# Reading a Nanobody Interface, One Mutation at a Time

The patch of target covered here is built mostly from helices, with nearby loops and a short strand at its edge. It mixes greasy side chains (Leu87, Ile90), positive ones (Lys47, Lys91, Arg94), negative ones (Glu81, Glu93) and an aromatic, Trp48. The protein is a DUF4157 domain-containing protein from a Chitinophagaceae bacterium.

Target sequence: MKVRIKEKSIFAKLAAYNLKAQKMALVIGKTIHLHNATREEFLSNKKWVRHEITHVKQYQQKGFIRFILSYLMETFNMSYEFNRYELEAIKNERILDDVEFVD

The binder is a nanobody, a single antibody domain that reaches its target mainly through three loops, CDR1 to CDR3. Its residues are numbered sequentially along the chain.

Starting design: QVQLVESGGGLVQAGGSLRLSCAASGFTVNDIHTWWYRQAPGKEREWVAAIIAGRNVTWYADSVKGRFTISRDNAKNTVYLQMNSLKPEDTAVYYCNVEKPKPGGVGDDYWGQGTQVTVSA

Folding the sequences together gives this model.
């Protein structure tokens, strides 16, 4: 599976401000958008990489629009921290994965 | 300051049971993801069980599924690992590891000092 990384993303910046986070990785489709983190910093943190790759796979499995709607419904009903898609990402932080990054 | 203290390890015969405790200070255990890891002599540290912040969602490695149970006691601020039907292969130092949830990223890791579990044939 091929995944792109975009540094200094306005979308990740807006998400960081909304969630009151200093650093942010926001997955949109097959692109991991970074705020306040370099490509090298992100890739060196294997737990972070696996976390965000889980979101890429969720987009692929459900489809772009259906995943966004389902994710928002989960956040509305539960909260960000207890969202089932976030729990799956946390589980996968400690599982090895084979993913190819492209520019 | 975060501190994690494991206890409950010891020597037990195969088929026996032990309950490990991970007592936390500096966190409320309901607010953190807790993992149990183990490390046998000459082997890499491996996870065995997890319990998720704010939920009774639990995960187990295949090697311990059905034999080990992780649980949380919020009143005592402690996470437990109940280990039943112990095998010599379960002999290891057992560590608790916590991850405090962090929006938009991965949380910080904290480790205990470990407690020895020895299962004799």
């Amino acid at each position: 599976m091929k995944v792109r990384i975009k540094e200094k993303s306005i979308f990740a910046k807006l998400a960081a401000y909304n969630l009151k986070a200093q650093k942010m990785a926001l997955v949109i489709g097959k692109t991991i958008h970074l705020h306040n983190a370099t490509r090298e910093e992100f890739l060196s943190n294997k737990k972070w990489v696996r976390h965000e790759i889980t979101h890429v796979k969720q987009y692929q499995q459900k489809g772009f629009i259906r995943f966004i709607l389902s994710y928002l419904m989960e956040t509305f009903n539960m909260s960000y921290e207890f969202n089932r898609y976030e729990l799956e990402a946390i589980k996968n932080e400690r599982i090895l994965d084979d993913v190819e990054f492209v520019d | 300051q975060v501190q994690l203290v494991e206890s409950g390890g010891g020597l037990v015969q195969a088929g026996g049971s032990l309950r490990l405790s991970c007592a936390a200070s500096g966190f409320t255990v309901n607010d953190i993801h807790t993992w149990w890891y183990r490390q046998a002599p000459g082997k890499e540290r491996e996870w065995v069980a997890a319990i998720i912040a704010g939920r009774n969602v639990t995960w187990y490695a295949d090697s311990v599924k059905g034999r080990f149970t992780i649980s949380r006691d919020n009143a005592k601020n402690t996470v437990y690992l109940q280990m039943n039907s112990l095998k010599p292969e379960d002999t290891a130092v057992y560590y608790c590891n916590v991850e405090k949830p962090k929006p938009g990223g991965v949380g910080d890791d904290y480790w205990g000092q470990g407690t020895q579990v020895t299962v004799s044939a």

Structures and binding outcomes alike are computed, not measured: each verdict is a prediction resting on how a modelled interface scores. Every design is compared with the baseline, meaning the best design so far.

## 1. Isoleucine 52 to phenylalanine

On the matter of isoleucine 52 to phenylalanine, predicted binding is essentially unaffected. Residue 52 sits in CDR2. Neither the starting design nor this variant settles into a pose that can be trusted, so there are no reliable contacts to explain the result. The baseline keeps isoleucine.

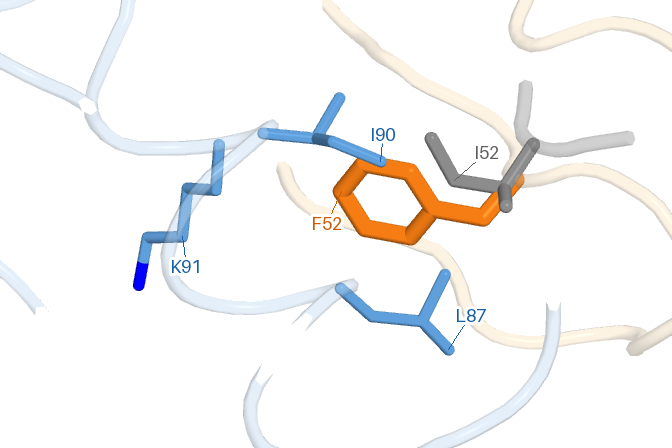
Isoleucine 52 (gray) changed to phenylalanine (orange), with the target's Leu87, Ile90 and Lys91 in blue. Here and below, any dashes link polar atoms that lie close in one sampled model; the description keeps to bonds found in a majority of the models.

## 2. Glycine 105 to tryptophan

Per the model, glycine 105 to tryptophan probably enhances recognition of the target. Position 105 is in CDR3, and glycine has no side chain to offer there. The new tryptophan rests against the target's Gln22, Lys23 and Trp48. A likely reason is the broad aromatic surface it adds beside another aromatic. Tryptophan 105 joins the baseline.

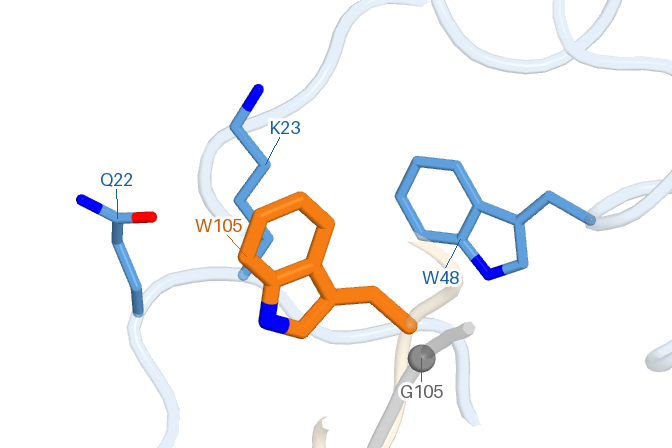
Glycine 105 to tryptophan, near the target's Gln22, Lys23 and Trp48.

## 3. Lysine 102 to glutamine

Were the binder to take on lysine 102 to glutamine, the predicted result would be an improvement in binding. This CDR3 change swaps a positive charge for a neutral, polar side chain. Neither residue holds a lasting contact with the target, and neighboring Pro103 even loses its contact with the target's Tyr80. The contacts therefore don't account for the gain. Glutamine 102 is carried forward alongside tryptophan 105.

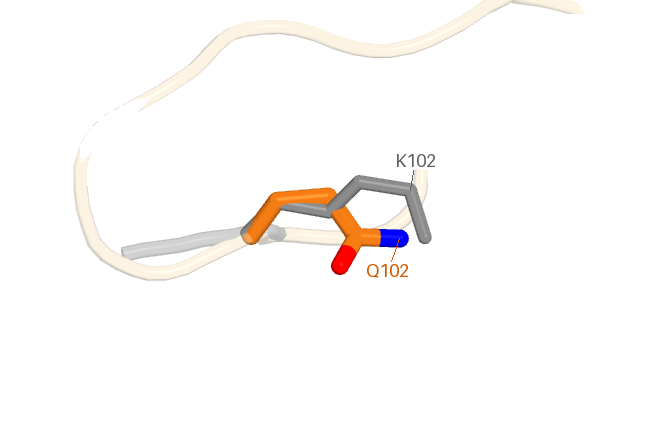
Lysine 102 to glutamine, with no target residue close enough to be drawn.

## 4. Arginine 55 to tyrosine, valine 57 to lysine, asparagine 97 to histidine

It seems that the variant with arginine 55 to tyrosine, valine 57 to lysine and asparagine 97 to histidine binds the target far less strongly than the baseline, as predicted. In the baseline, Arg55 in CDR2 lies against the target's Glu81 and its side chain hydrogen-bonds to that residue's backbone. Val57, also in CDR2, grazes Leu87, while Asn97 in CDR3 hydrogen-bonds to Arg94. The variant has no dependable pose. Losing arginine's positive charge beside Glu81 may contribute, but the three mutations can't be separated. The baseline stands.

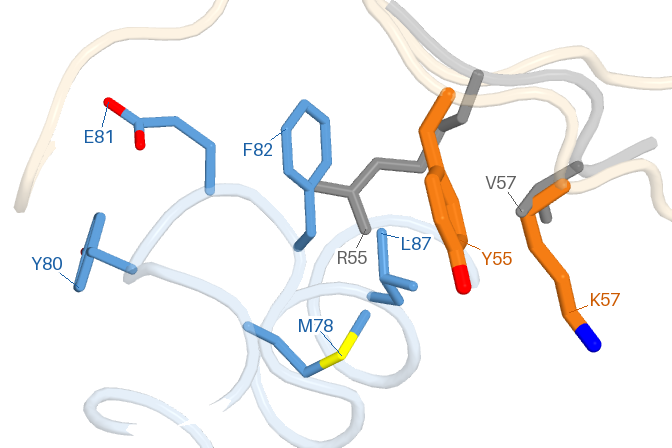
Arginine 55 to tyrosine and valine 57 to lysine, near the target's Glu81, Phe82 and Leu87.

## 5. Aspartate 109 to glutamate

With aspartate 109 to glutamate in place, the binder is predicted to underperform the baseline. Asp109, in CDR3, forms salt bridges with the target's Lys47 and Arg94. Glutamate carries the same charge on a longer side chain, yet keeps only the Lys47 bridge. Losing the Arg94 partner is a plausible reason for the decline. Aspartate stays in the baseline.

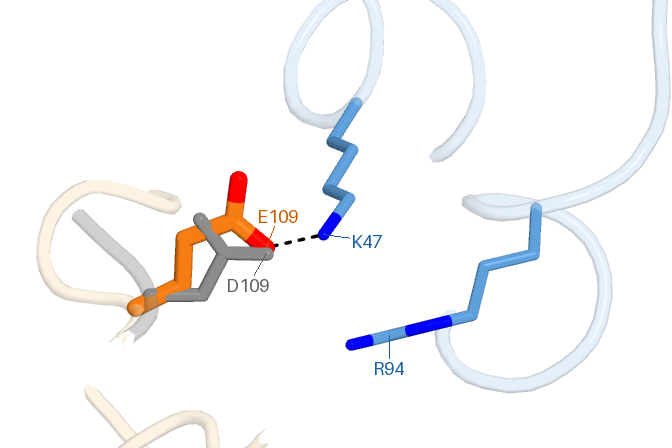
Aspartate 109 to glutamate, near the target's Lys47 and Arg94.

## 6. Glycine 104 to glutamine

Glycine 104 to glutamine in the binder is expected to lower affinity for the target. Gly104, in CDR3, shares a backbone-to-backbone hydrogen bond with the target's Ala25. Glutamine keeps it and adds more: contact with Met24, backbone hydrogen bonds to Trp48 and Tyr80, and side-chain hydrogen bonds to His55, Tyr80 and Glu86. Meanwhile, the binder's Trp47 loses its contact with Lys91. The longer side chain may cost more than its new bonds repay, though the contacts alone don't settle it. Glycine remains.

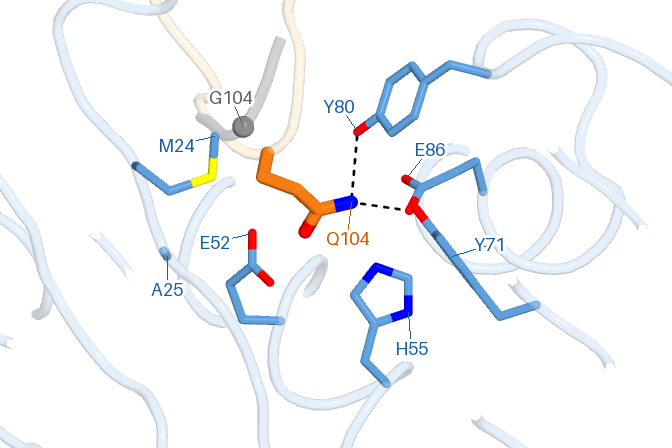
Glycine 104 to glutamine, near the target's Ala25, His55, Tyr80 and Glu86.

## 7. Tryptophan 59 to glutamine

On the matter of tryptophan 59 to glutamine, predicted binding suffers. Trp59, in CDR2, spreads over the target's Leu87, Ile90 and Lys91. Glutamine touches only Lys91. Elsewhere, the binder's Trp35 trades its contact with Lys91 for one with Ile90. The smaller, polar side chain is probably a poorer match for the greasy Leu87 and Ile90. The baseline keeps tryptophan.

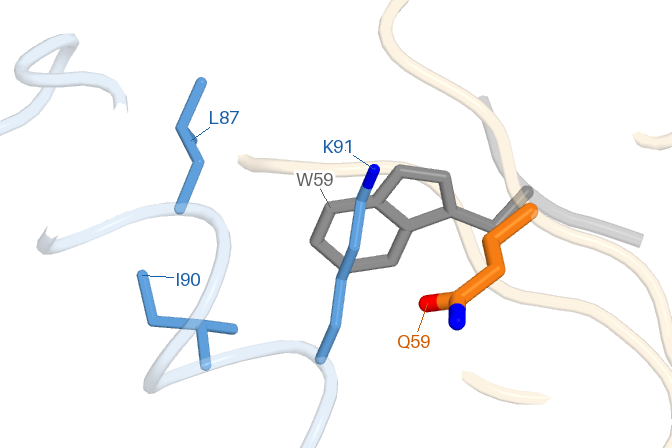
Tryptophan 59 to glutamine, near the target's Leu87, Ile90 and Lys91.

## 8. Arginine 55 to serine, tryptophan 59 to phenylalanine, aspartate 109 to glutamate

Per the model, the combination of arginine 55 to serine, tryptophan 59 to phenylalanine and aspartate 109 to glutamate probably impairs recognition of the target severely. Serine 55 loses the Glu81 contacts and touches Phe82 instead. Phenylalanine 59 is still aromatic but smaller, and it keeps only Lys91. Glutamate 109 again holds Lys47 without Arg94. New contacts, such as Val57 against Leu87, don't make up the difference. Glutamate 109 is predicted to weaken binding on its own, but the shares of the other two are unknown. None is carried forward.

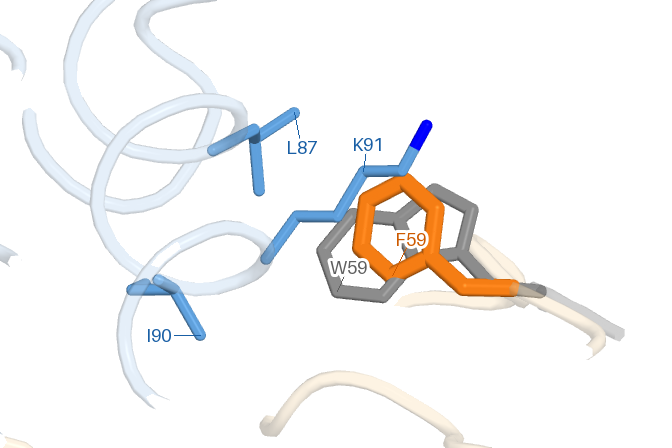
Tryptophan 59 to phenylalanine, near the target's Leu87, Ile90 and Lys91.

## 9. Arginine 55 to histidine, tryptophan 59 to leucine, glycine 104 to glutamate

Were the binder to take on arginine 55 to histidine, tryptophan 59 to leucine and glycine 104 to glutamate, the predicted result would be a large loss of binding. The baseline's links to Glu81, to the Leu87, Ile90 and Lys91 patch, and to the backbone of Ala25 are all put at risk together, and the model finds no reliable pose. Leucine is greasy but lacks tryptophan's aromatic breadth, which may be part of the problem. The blame can't be divided further. The baseline is unchanged.

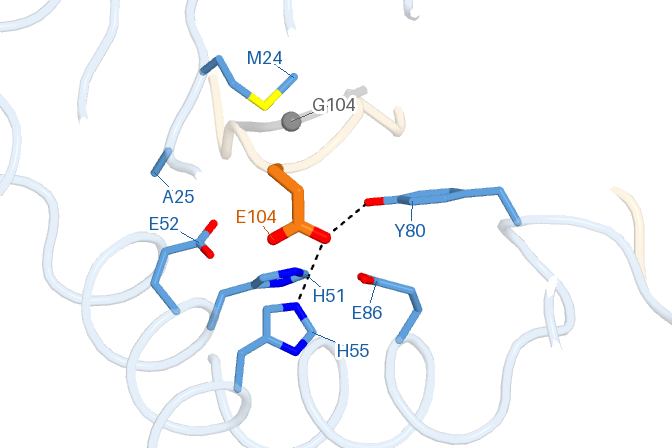
Glycine 104 to glutamate, near the target's Met24, Ala25, His55 and Glu86.

## 10. Aspartate 109 to tryptophan

It seems that the variant with aspartate 109 to tryptophan binds the target less strongly than the baseline, by the model's prediction. Tryptophan gains plenty of surface, lying against Lys47, Glu93 and Arg94, and the backbone of the binder's Gly107 now hydrogen-bonds to Lys47. Both salt bridges disappear, however. Between two positive target residues, a negative charge is probably worth more than aromatic bulk. Aspartate stays.

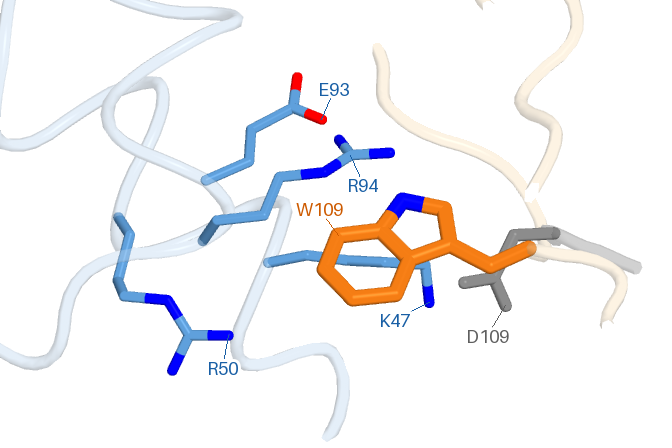
Aspartate 109 to tryptophan, near the target's Lys47, Glu93 and Arg94.

## 11. Tryptophan 105 to valine

With tryptophan 105 to valine in place, the binder is predicted to underperform the baseline. Valine still touches the target's Lys23 and Trp48 but no longer reaches Gln22. The binder's Trp35 and Trp47 both lose contact with Lys91, while Gly104 gains a backbone hydrogen bond to Trp48. Valine is greasy but small and not aromatic, so it probably covers this spot less well. Tryptophan 105 is retained.

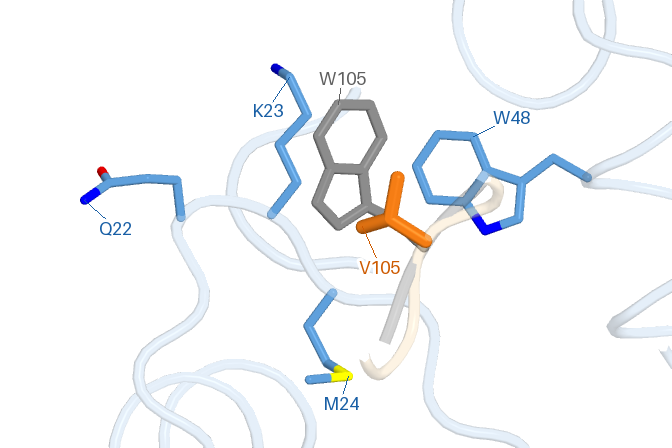
Tryptophan 105 to valine, near the target's Gln22, Lys23 and Trp48.

## 12. Tryptophan 35 to tyrosine

Tryptophan 35 to tyrosine in the binder is expected to leave affinity for the target about where it was. Trp35, in CDR1, lies against the target's Lys91 and Arg94. Tyrosine gives up Lys91 but stays against Arg94 and adds a hydrogen bond to it; the binder's Trp47 also loses Lys91. The new bond may offset the lost contacts, since tyrosine is both aromatic and polar. With no gain predicted, the baseline keeps tryptophan.

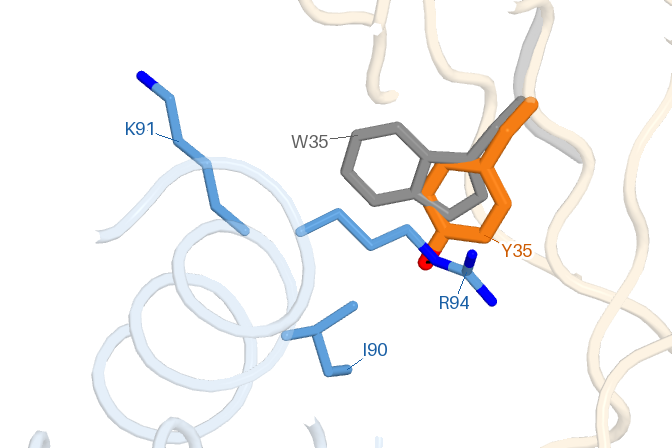
Tryptophan 35 to tyrosine, near the target's Ile90, Lys91 and Arg94.

## 13. Isoleucine 52 to arginine, glycine 104 to proline, aspartate 109 to threonine

On the matter of isoleucine 52 to arginine, glycine 104 to proline and aspartate 109 to threonine, predicted binding suffers badly. Ile52 only grazes Leu87 and Ile90 in the baseline, but Gly104 and Asp109 hold the Ala25 backbone bond and the two salt bridges. The variant yields no pose worth trusting. Threonine has no charge to offer Lys47 and Arg94, a plausible part of a loss that belongs to the trio. The baseline stays put.

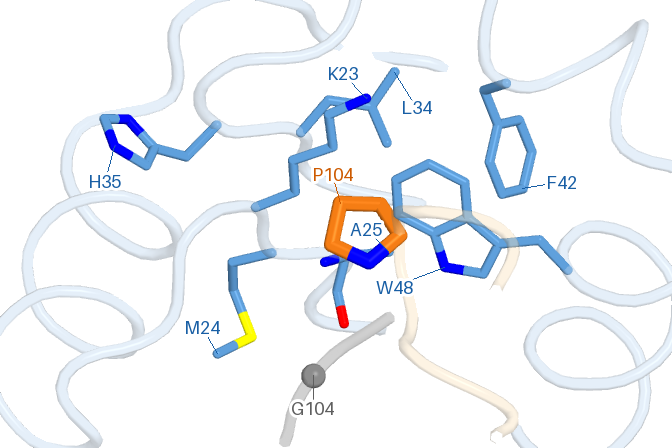
Glycine 104 to proline, laid onto the earlier design's pose, near the target's Met24, Ala25 and Trp48.

## 14. Proline 103 to alanine, glycine 104 to alanine, aspartate 109 to serine

Per the model, proline 103 to alanine, glycine 104 to alanine and aspartate 109 to serine together probably impair recognition of the target severely. In the baseline, Pro103 touches the target's Leu19 and Ala21, next to the Gly104 bond and the Asp109 salt bridges. Once more no credible pose emerges. Serine, like threonine, is uncharged, which may matter here, but no single mutation can be blamed. All three original residues remain.

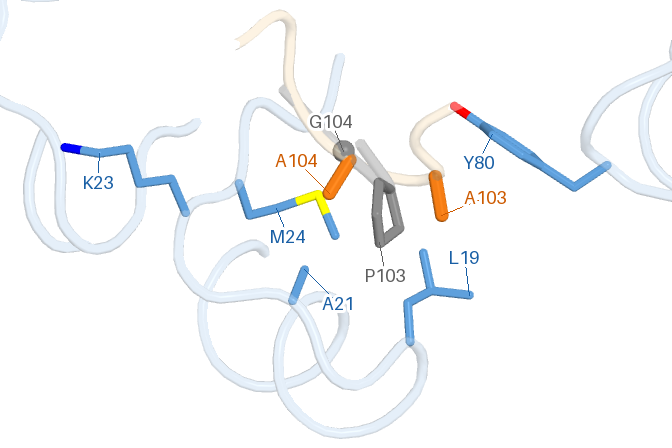
Proline 103 and glycine 104 to alanine, near the target's Leu19, Ala21 and Met24.

## 15. Tryptophan 59 to serine, glutamate 99 to glutamine, aspartate 109 to glutamine

Were the binder to take on tryptophan 59 to serine, glutamate 99 to glutamine and aspartate 109 to glutamine, the predicted result would be a large loss of binding. Serine 59 makes no lasting contact. Glu99, in CDR3, has a salt bridge with Arg94 but sits near the like-charged Glu93; glutamine 99 hydrogen-bonds to Lys47 instead. Glutamine 109 touches Lys47 without a salt bridge. Removing two negative charges beside positive residues probably hurts, though the loss of tryptophan 59 is mixed in. The baseline holds.

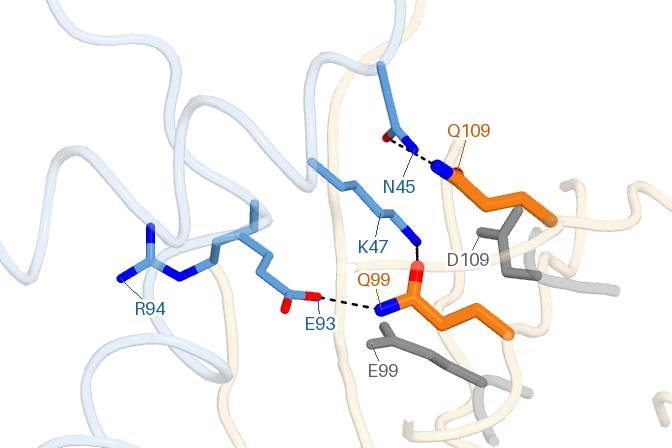
Glutamate 99 and aspartate 109 to glutamine, near the target's Lys47, Glu93 and Arg94.

## 16. Glutamate 99 to asparagine, aspartate 108 to proline, aspartate 109 to glutamate

It seems that the variant with glutamate 99 to asparagine, aspartate 108 to proline and aspartate 109 to glutamate binds the target far more strongly than the baseline, as predicted. Asparagine 99 lies against Lys47 and hydrogen-bonds to Glu93, where glutamate had faced a like charge. Proline 108 barely meets Asn45. Glutamate 109 keeps its Lys47 salt bridge but not the one to Arg94. The binder's Trp35 now reaches Ile90 and Glu93, and the side chain of Tyr37 hydrogen-bonds to the backbone of Arg94. Relief of the repulsion at Glu93 is a plausible factor, but the gain belongs to the set. All three mutations enter the baseline.

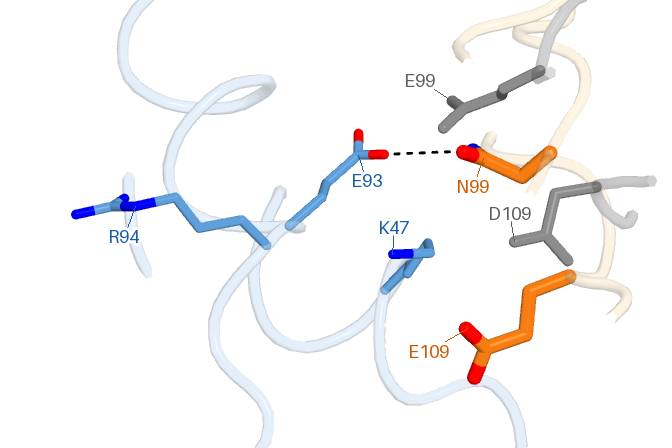
Glutamate 99 to asparagine and aspartate 109 to glutamate, near the target's Lys47, Glu93 and Arg94.

## The best design

The design from section 16 is the overall best, with a predicted interface far stronger than the start's and a confident pose. It carries glutamine 102, tryptophan 105, asparagine 99, proline 108 and glutamate 109.

Final design: QVQLVESGGGLVQAGGSLRLSCAASGFTVNDIHTWWYRQAPGKEREWVAAIIAGRNVTWYADSVKGRFTISRDNAKNTVYLQMNSLKPEDTAVYYCNVNKPQPGWVGPEYWGQGTQVTVSA

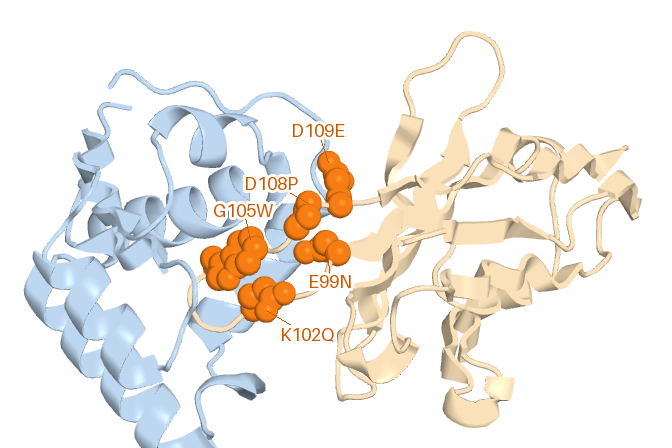
The whole complex, target pale blue and binder pale orange, with side chains that differ from the start as orange spheres.

## What this target wants from a binder

The predictions favor broad aromatics at two positions. Tryptophan 105 covers Lys23 and Trp48, and both glycine and valine do worse there. Tryptophan 59 covers Leu87, Ile90 and Lys91; glutamine alone weakens it, and phenylalanine, leucine and serine appear only in losing combinations. Position 35 is more forgiving, with tyrosine about as good as tryptophan.

Position 109 calls for a negative charge facing Lys47. Aspartate beats glutamate when swapped alone, yet glutamate belongs to the best combination, so the better acid seems to depend on its neighbors. Avoid neutral replacements: tryptophan fails alone, and threonine, serine and glutamine fail in company.

Keep glycine at 104, beside Ala25, since glutamine there is predicted to hurt despite its extra bonds. Keep arginine at 55, next to Glu81, more tentatively, because its replacements were only tried in groups. Near Glu93, asparagine 99 looks promising but untested by itself. Glutamine 102 helps for reasons the contacts don't reveal. Above all, more contacts don't guarantee a better predicted binder; their fit to the surface matters too.